User: How can an antibody grip a mostly helical surface where greasy side chains lie among polar and charged ones? The target is a DUF721 domain-containing protein from a Saprospiraceae bacterium.

Target: MKEEDQKIKGIIGKIFQKEDKLSRVYNNFSIDQIWRDTFGNVISNYTTSVKYYKGTLTVYISSAPLRQELDMSKDSVVKKLNAALKYKKVEKLVIR

Starting Fv: VH: QVQLQESGPGLVKPSETLSLTCAVSGYSILGLSQLGWIRQPPGKGLEWIGSITVEGSANYNPSLKSRVTISVDTSKNQFSLKLSSVTAADTAVYYCAGTHFLTSTAWNWGQGTLVTVSS VL: QSVLTQPPSVSAAPGQKVTISCSGSSSNIGSNSVSWYQQLPGTAPKLLIYDNSERASGIPDRFSGSKSGTSATLGITGLQTGDEADYYCGTSDSSGRYVFGGGTKLEIK

Here is the predicted structure of the unmutated complex.
Amino acid sequence: MKEEDQKIKGIIGKIFQKEDKLSRVYNNFSIDQIWRDTFGNVISNYTTSVKYYKGTLTVYISSAPLRQELDMSKDSVVKKLNAALKYKKVEKLVIR
Amino acid sequence: QVQLQESGPGLVKPSETLSLTCAVSGYSILGLSQLGWIRQPPGKGLEWIGSITVEGSANYNPSLKSRVTISVDTSKNQFSLKLSSVTAADTAVYYCAGTHFLTSTAWNWGQGTLVTVSS
Amino acid sequence: QSVLTQPPSVSAAPGQKVTISCSGSSSNIGSNSVSWYQQLPGTAPKLLIYDNSERASGIPDRFSGSKSGTSATLGITGLQTGDEADYYCGTSDSSGRYVFGGGTKLEIK
């Protein structure tokens, strides 16, 4: 079911990686979806915003306890995200 | 690391309700994708009872589902099990468990608590 | 009668290796990740392997897991007397319920 969606996102991502302004728009939409799909409904429901710029991913989390747990697991979170991403690499994670 | 601890009465009379609480410490329950209960009769294998998400979506073992309720209280960082109409066949070690959001396919276990159903 | 089938017991000498099998169906092992748990006598189960082949934190590399089709295998090499335990496989089914194998007792002698 999601296989076709993943292939379509992958193709679109490759096209937009060469278009600087369009790739920023695509990257933000793509990484927001990958964040939510990767970590499940609980984390998604507490994620108010996901922003990506030049290797830095900033996620806004509406629960202070959940922010703490994510912050203590930053390296593992980045590793899991980069495994799910096909076209860009998260170098720094900021939890707000 | 995630620490889970069962609490509740170790002795329950037949036909009554078994009631257990799992306290999650050192970690927020919001970082657990699934919150579950598993039991093991003495000398026997593991039996999954059921699970719930912090949003309240529950799934139960069909053999128990008419008697089982799992609830979550995120403000107390706790979740609970109620098993109604117990018999001697419900005597077991009861484990609470959780699946970490990074490894959401696998259970991390509490210490277990023996519950005996006897007159 | 477990949904997932494991041999009731296996045995080997210290230093040897063993494999423990776990057979299921297309609706459980065939479609979902397999985990393995070690239960030492008198203790709670401990996660060894998740996502078919990933070792949990602190688990030595002499423990390994694999999955092929509707079957999964736990491998243990360099057997030590402290490995004597019950071993359980587990996975989700198509309904989102969780199932365990019947367990395998590993005897070291």

Model: It has to cover nonpolar surface while leaving polar groups a partner or access to water. All structures and binding effects here are computed rather than measured. Numbering is sequential along each chain, not an antibody scheme. Each step is compared with the reference, the best design so far.

User: Does VH Y27H, in CDR-H1, strengthen or weaken the complex?

Model: It strengthens it greatly in the prediction and becomes the reference. Tyrosine only rests against target Glu69, while histidine also hydrogen-bonds to it. The shorter ring probably places a donor where the carboxylate can accept it, outweighing a lost contact between VH Ser28 and target Pro65.

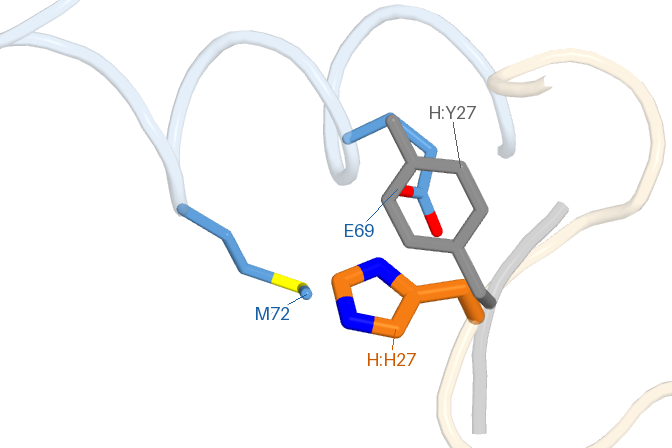
VH Y27H beside target Glu69 and Met72, with the old side chain gray, the new one orange and target residues blue. In every panel, a dashed line is a polar contact in that particular model; some don't hold up in repeat predictions, and the text doesn't count them.

User: Suppose VH L30F were introduced in the same loop. What would happen?

Model: Binding would likely improve, so the reference gains Phe30. Leucine touches only target Tyr46, whereas phenylalanine also reaches Ser63, Pro65 and Leu66. Its broad ring seems to suit this largely nonpolar patch.

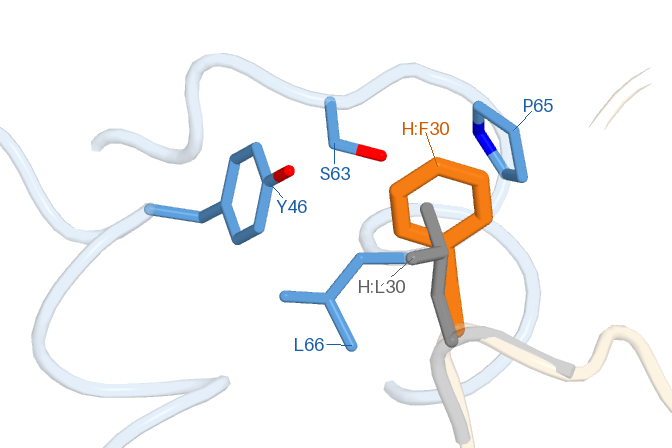
VH L30F with target Tyr46, Ser63, Pro65 and Leu66.

User: Tell me plainly whether VH F30S helps or harms.

Model: It harms predicted binding severely. No reliable binding arrangement emerges, presumably because serine is too small and polar to cover the patch.

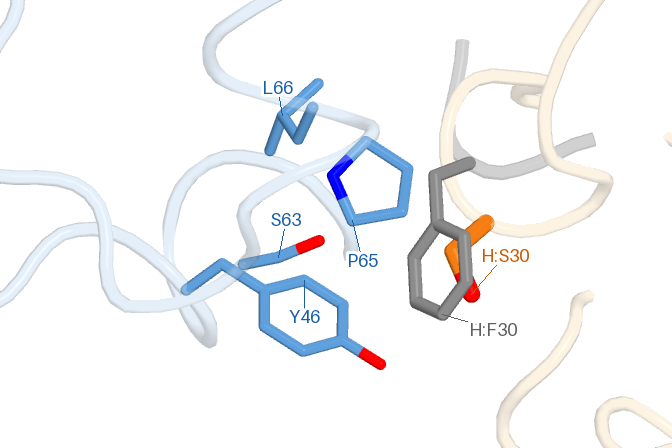
VH F30S with target Tyr46, Ser63, Pro65 and Leu66.

User: Does VH F101D, in CDR-H3, strengthen or weaken binding?

Model: It weakens predicted binding sharply, leaving the pose uncertain. VH Phe101 nestles among target Phe39, Ile43, Glu69, Leu70 and Val77. Aspartate would bring a charge into mostly oily surroundings, near another carboxylate.

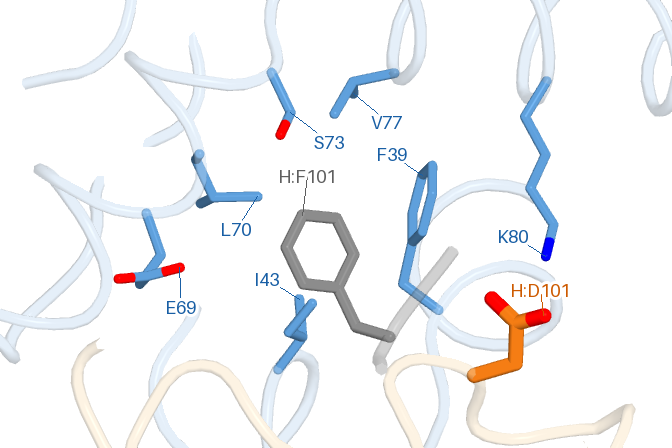
VH F101D laid onto the earlier design's pose, with target Phe39, Ile43, Glu69, Leu70 and Val77.

User: Suppose we try VH F101L. What happens?

Model: Binding would probably weaken greatly. Of the ring's partners, leucine keeps only target Ile43. Being hydrophobic is apparently insufficient without phenylalanine's size and shape.

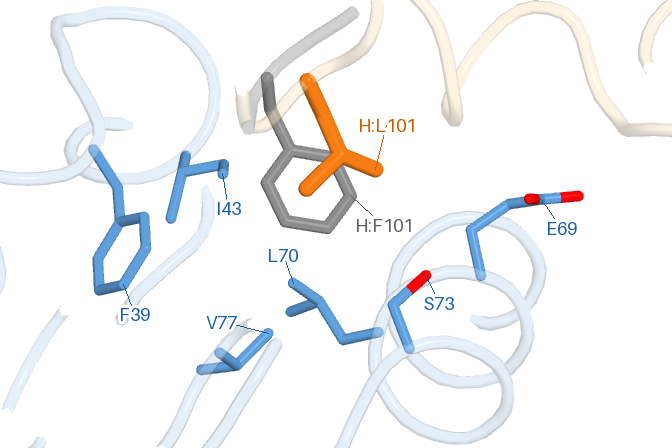
VH F101L with target Phe39, Ile43, Leu70 and Val77.

User: Does the reversal VH H27Y help or harm?

Model: It harms modelled binding greatly. Tyrosine still touches target Glu69, but the hydrogen bond disappears, supporting the idea that this bond matters.

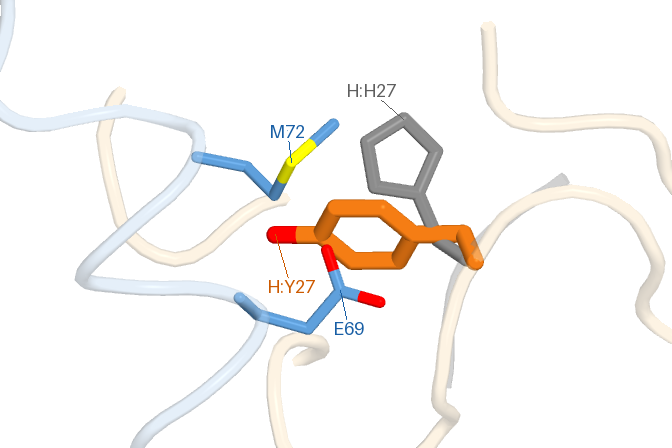
VH H27Y near target Glu69 and Met72.

User: Does VH S33R, in CDR-H1, strengthen or weaken the complex?

Model: It does neither, by prediction, and is not kept. Serine grazes target Phe39 and Val42; arginine leans on Phe39 and hydrogen-bonds to the target's Thr38 backbone. VL Asp51 also gains a salt bridge to target Lys80, while VH Phe30 loses target Ser63. The cost of stripping water from charged groups may offset the gains.

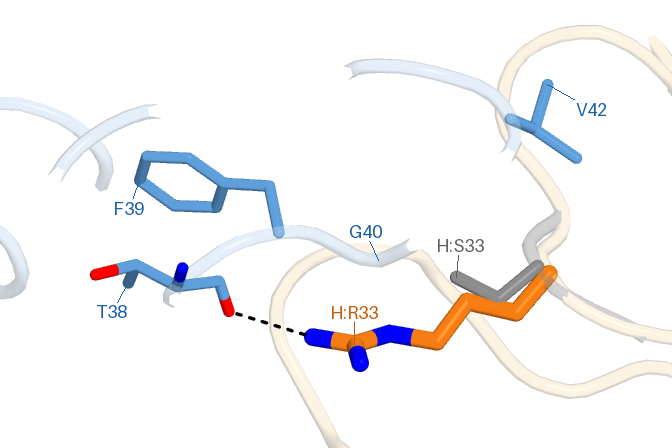
VH S33R with target Thr38, Phe39, Gly40 and Val42.

User: Suppose VH E55N were introduced in CDR-H2. What would follow?

Model: Probably little change in binding, so the reference stands. Glutamate hydrogen-bonds to target Asn45 and lies against both it and Tyr46. Asparagine merely touches Asn45, suggesting that the charge and the bond are dispensable.

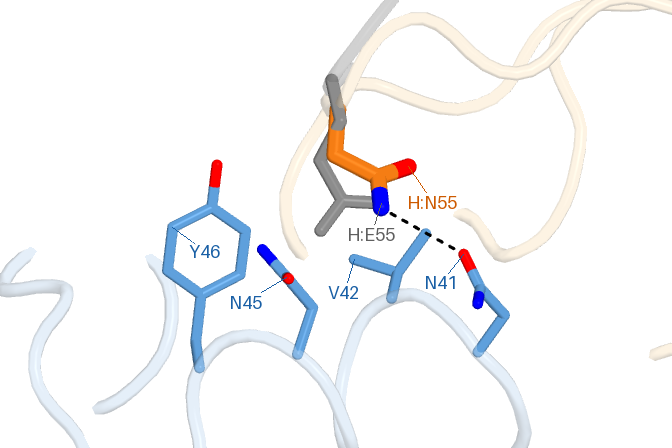
VH E55N with target Asn41, Val42, Asn45 and Tyr46.

User: Tell me whether VH F30Q, F101Y and L102F together help or harm.

Model: They harm predicted binding severely, with no dependable pose. Glutamine replaces one well-packed ring, and tyrosine adds a hydroxyl to the other. Phenylalanine enlarges VH Leu102, which contacts target Ser76 and Val77 and hydrogen-bonds through its backbone to Lys80. No single substitution can be blamed.

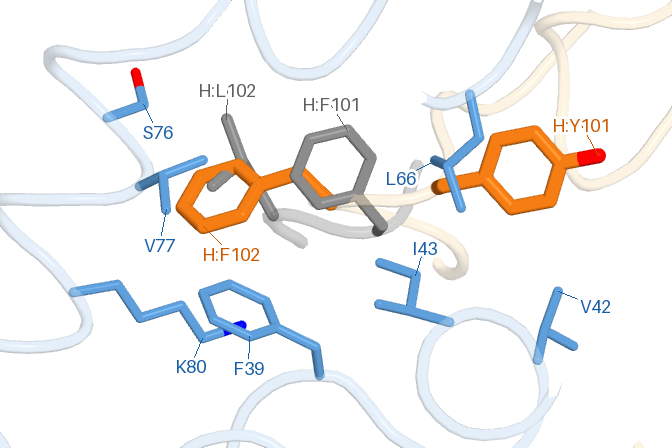
VH F101Y and L102F with target Phe39, Ile43, Ser76, Val77 and Lys80.

User: Does VH V54I, in CDR-H2, strengthen or weaken binding?

Model: Neither, in the prediction, and valine stays. Isoleucine keeps valine's contact with target Val42 and adds Tyr46. The extra carbon seems to fit without burying enough surface to matter.

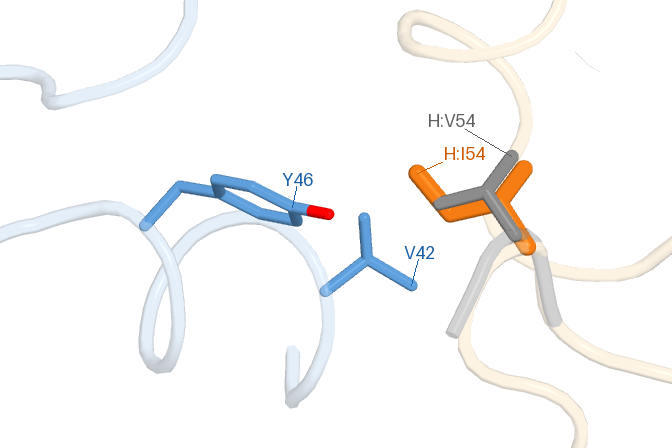
VH V54I with target Val42 and Tyr46.

User: Suppose VH S33F were introduced. What then?

Model: Binding would probably weaken greatly. Where serine brushes target Phe39 and Val42, the ring meets Gly40, and VH Phe30 loses target Ser63. Arginine loses that contact harmlessly, so a likelier cause is a rigid ring fitting poorly where a flexible chain can adapt.

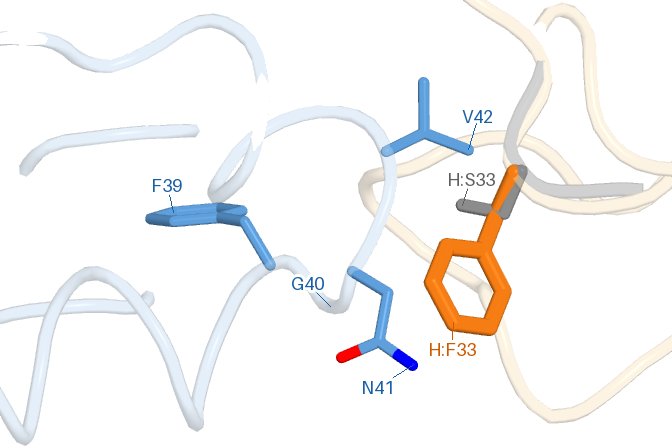
VH S33F with target Phe39, Gly40, Asn41 and Val42.

User: Plainly, does VH F30D help or harm?

Model: It harms predicted binding severely, and no convincing pose forms. Like serine, aspartate probably cannot replace the ring against target Tyr46, Pro65 and Leu66, and its charge would be costly to bury.

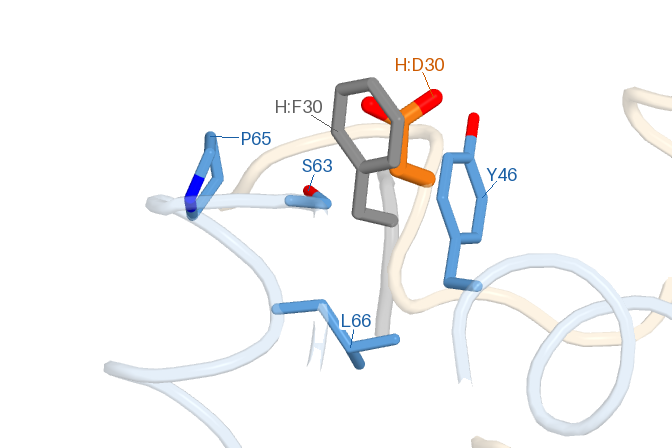
VH F30D with target Tyr46, Ser63, Pro65 and Leu66.

User: Does VH W107D, in CDR-H3, strengthen or weaken the complex?

Model: It weakens the modelled complex greatly. Neither residue touches the target consistently, and although VH Val54 loses target Val42, contacts hardly explain the drop. Tryptophan may support the loop or the pairing of VH with VL.

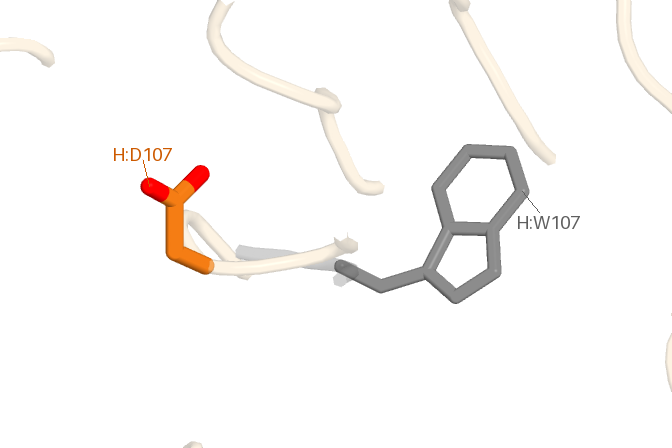
VH W107D, with no target residue close enough to be drawn.

User: Suppose VH F101R were introduced. How would binding respond?

Model: It would probably weaken drastically, with no trustworthy pose. Although target Glu69 is nearby, arginine's charge seems ill suited to the space lined by Phe39, Ile43, Leu70 and Val77.

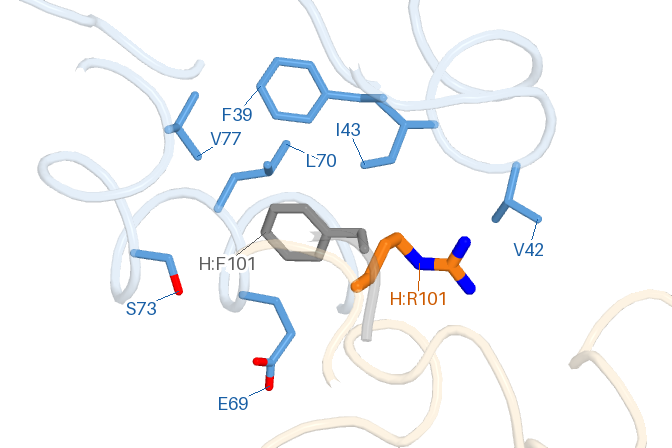
VH F101R with target Phe39, Ile43, Glu69, Leu70 and Val77.

User: Tell me whether VH E55D helps or harms.

Model: Neither, really, as predicted, so it is set aside. The shorter aspartate keeps the hydrogen bond to target Asn45 but loses glutamate's packing against Asn45 and Tyr46. That packing evidently contributes little.

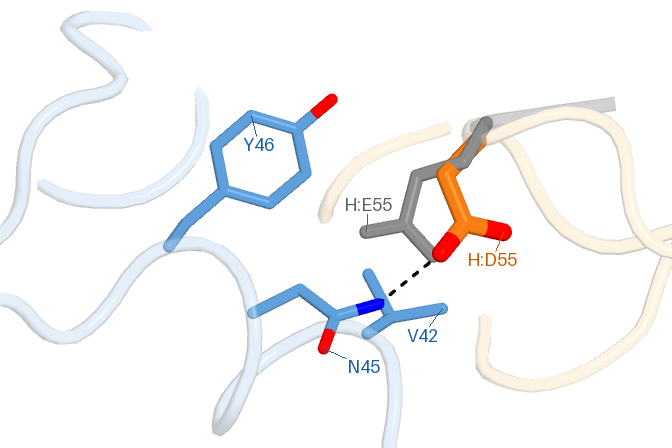
VH E55D with target Val42, Asn45 and Tyr46.

User: Do VH E55Y, T99I and T105N together strengthen or weaken binding?

Model: They strengthen predicted binding, and all three enter the reference. Tyrosine gives up the hydrogen bond but spreads across target Val42, Asn45 and Tyr46, while VH Val54 gains target Tyr46. VH positions 99 and 105, in CDR-H3, make no lasting target contact before or after. Broader packing is a plausible cause, but so is a change in the loop, and the substitutions are not tested separately.

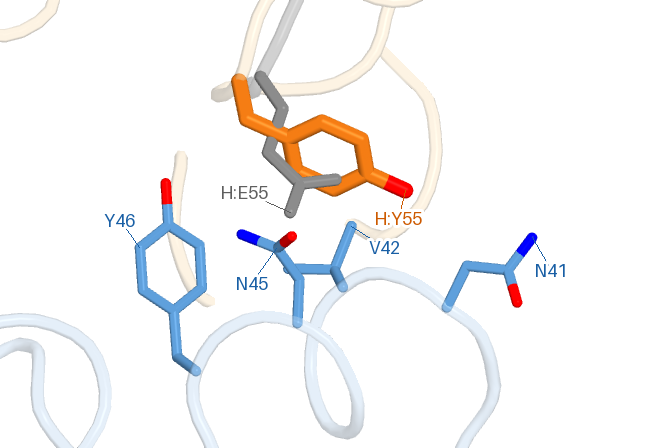
VH E55Y with target Asn41, Val42, Asn45 and Tyr46.

User: Suppose VH F30L were introduced now. What would happen?

Model: Binding would probably weaken, so phenylalanine stays. Leucine holds target Tyr46 and Leu66 but misses Ser63 and Pro65. VH Val54 also loses target Tyr46, and VH Tyr55 loses target Val42. Leucine seems to cover the patch only partly, though better than serine or aspartate.

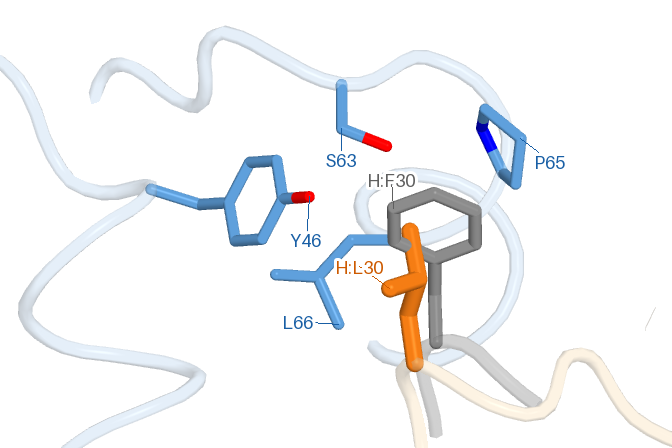
VH F30L with target Tyr46, Ser63, Pro65 and Leu66.

User: Which design comes out best overall?

Model: The one carrying VH Y27H, L30F, E55Y, T99I and T105N. It is predicted to bind far better than the start, with a confidently modelled interface.

Final Fv: VH: QVQLQESGPGLVKPSETLSLTCAVSGHSIFGLSQLGWIRQPPGKGLEWIGSITVYGSANYNPSLKSRVTISVDTSKNQFSLKLSSVTAADTAVYYCAGIHFLTSNAWNWGQGTLVTVSS VL: QSVLTQPPSVSAAPGQKVTISCSGSSSNIGSNSVSWYQQLPGTAPKLLIYDNSERASGIPDRFSGSKSGTSATLGITGLQTGDEADYYCGTSDSSGRYVFGGGTKLEIK

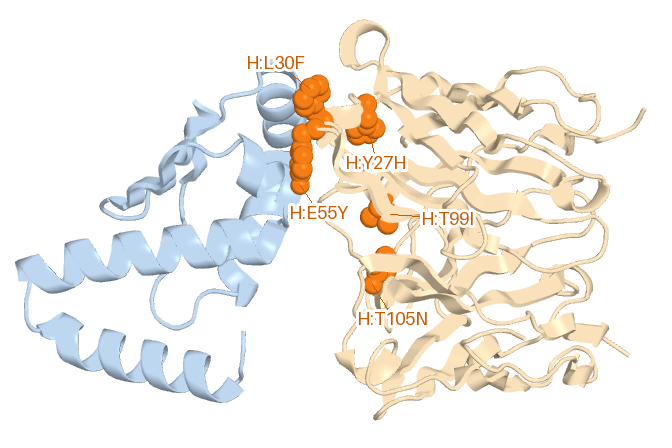
The whole final complex, with the target pale blue, the binder pale orange and side chains that differ from the start as orange spheres.

User: What does this target want from a binder?

Model: The predictions favor two phenylalanines: VH Phe101 among target Phe39, Ile43, Leu70 and Val77, and VH Phe30 across target Tyr46, Pro65 and Leu66. They also favor VH His27 hydrogen-bonding to target Glu69. The backbones of VH Ser28 and Leu102 add bonds to target Glu69 and Lys80, respectively.

VH position 54 accepts valine or isoleucine. VH position 55 tolerates several polar side chains, and tyrosine is favored there in combination with VH Ile99 and Asn105.

The predictions argue against smaller or charged replacements for either phenylalanine, tyrosine at VH position 27, phenylalanine at VH position 33, and aspartate in place of VH Trp107, even though that tryptophan makes no steady contact with the target.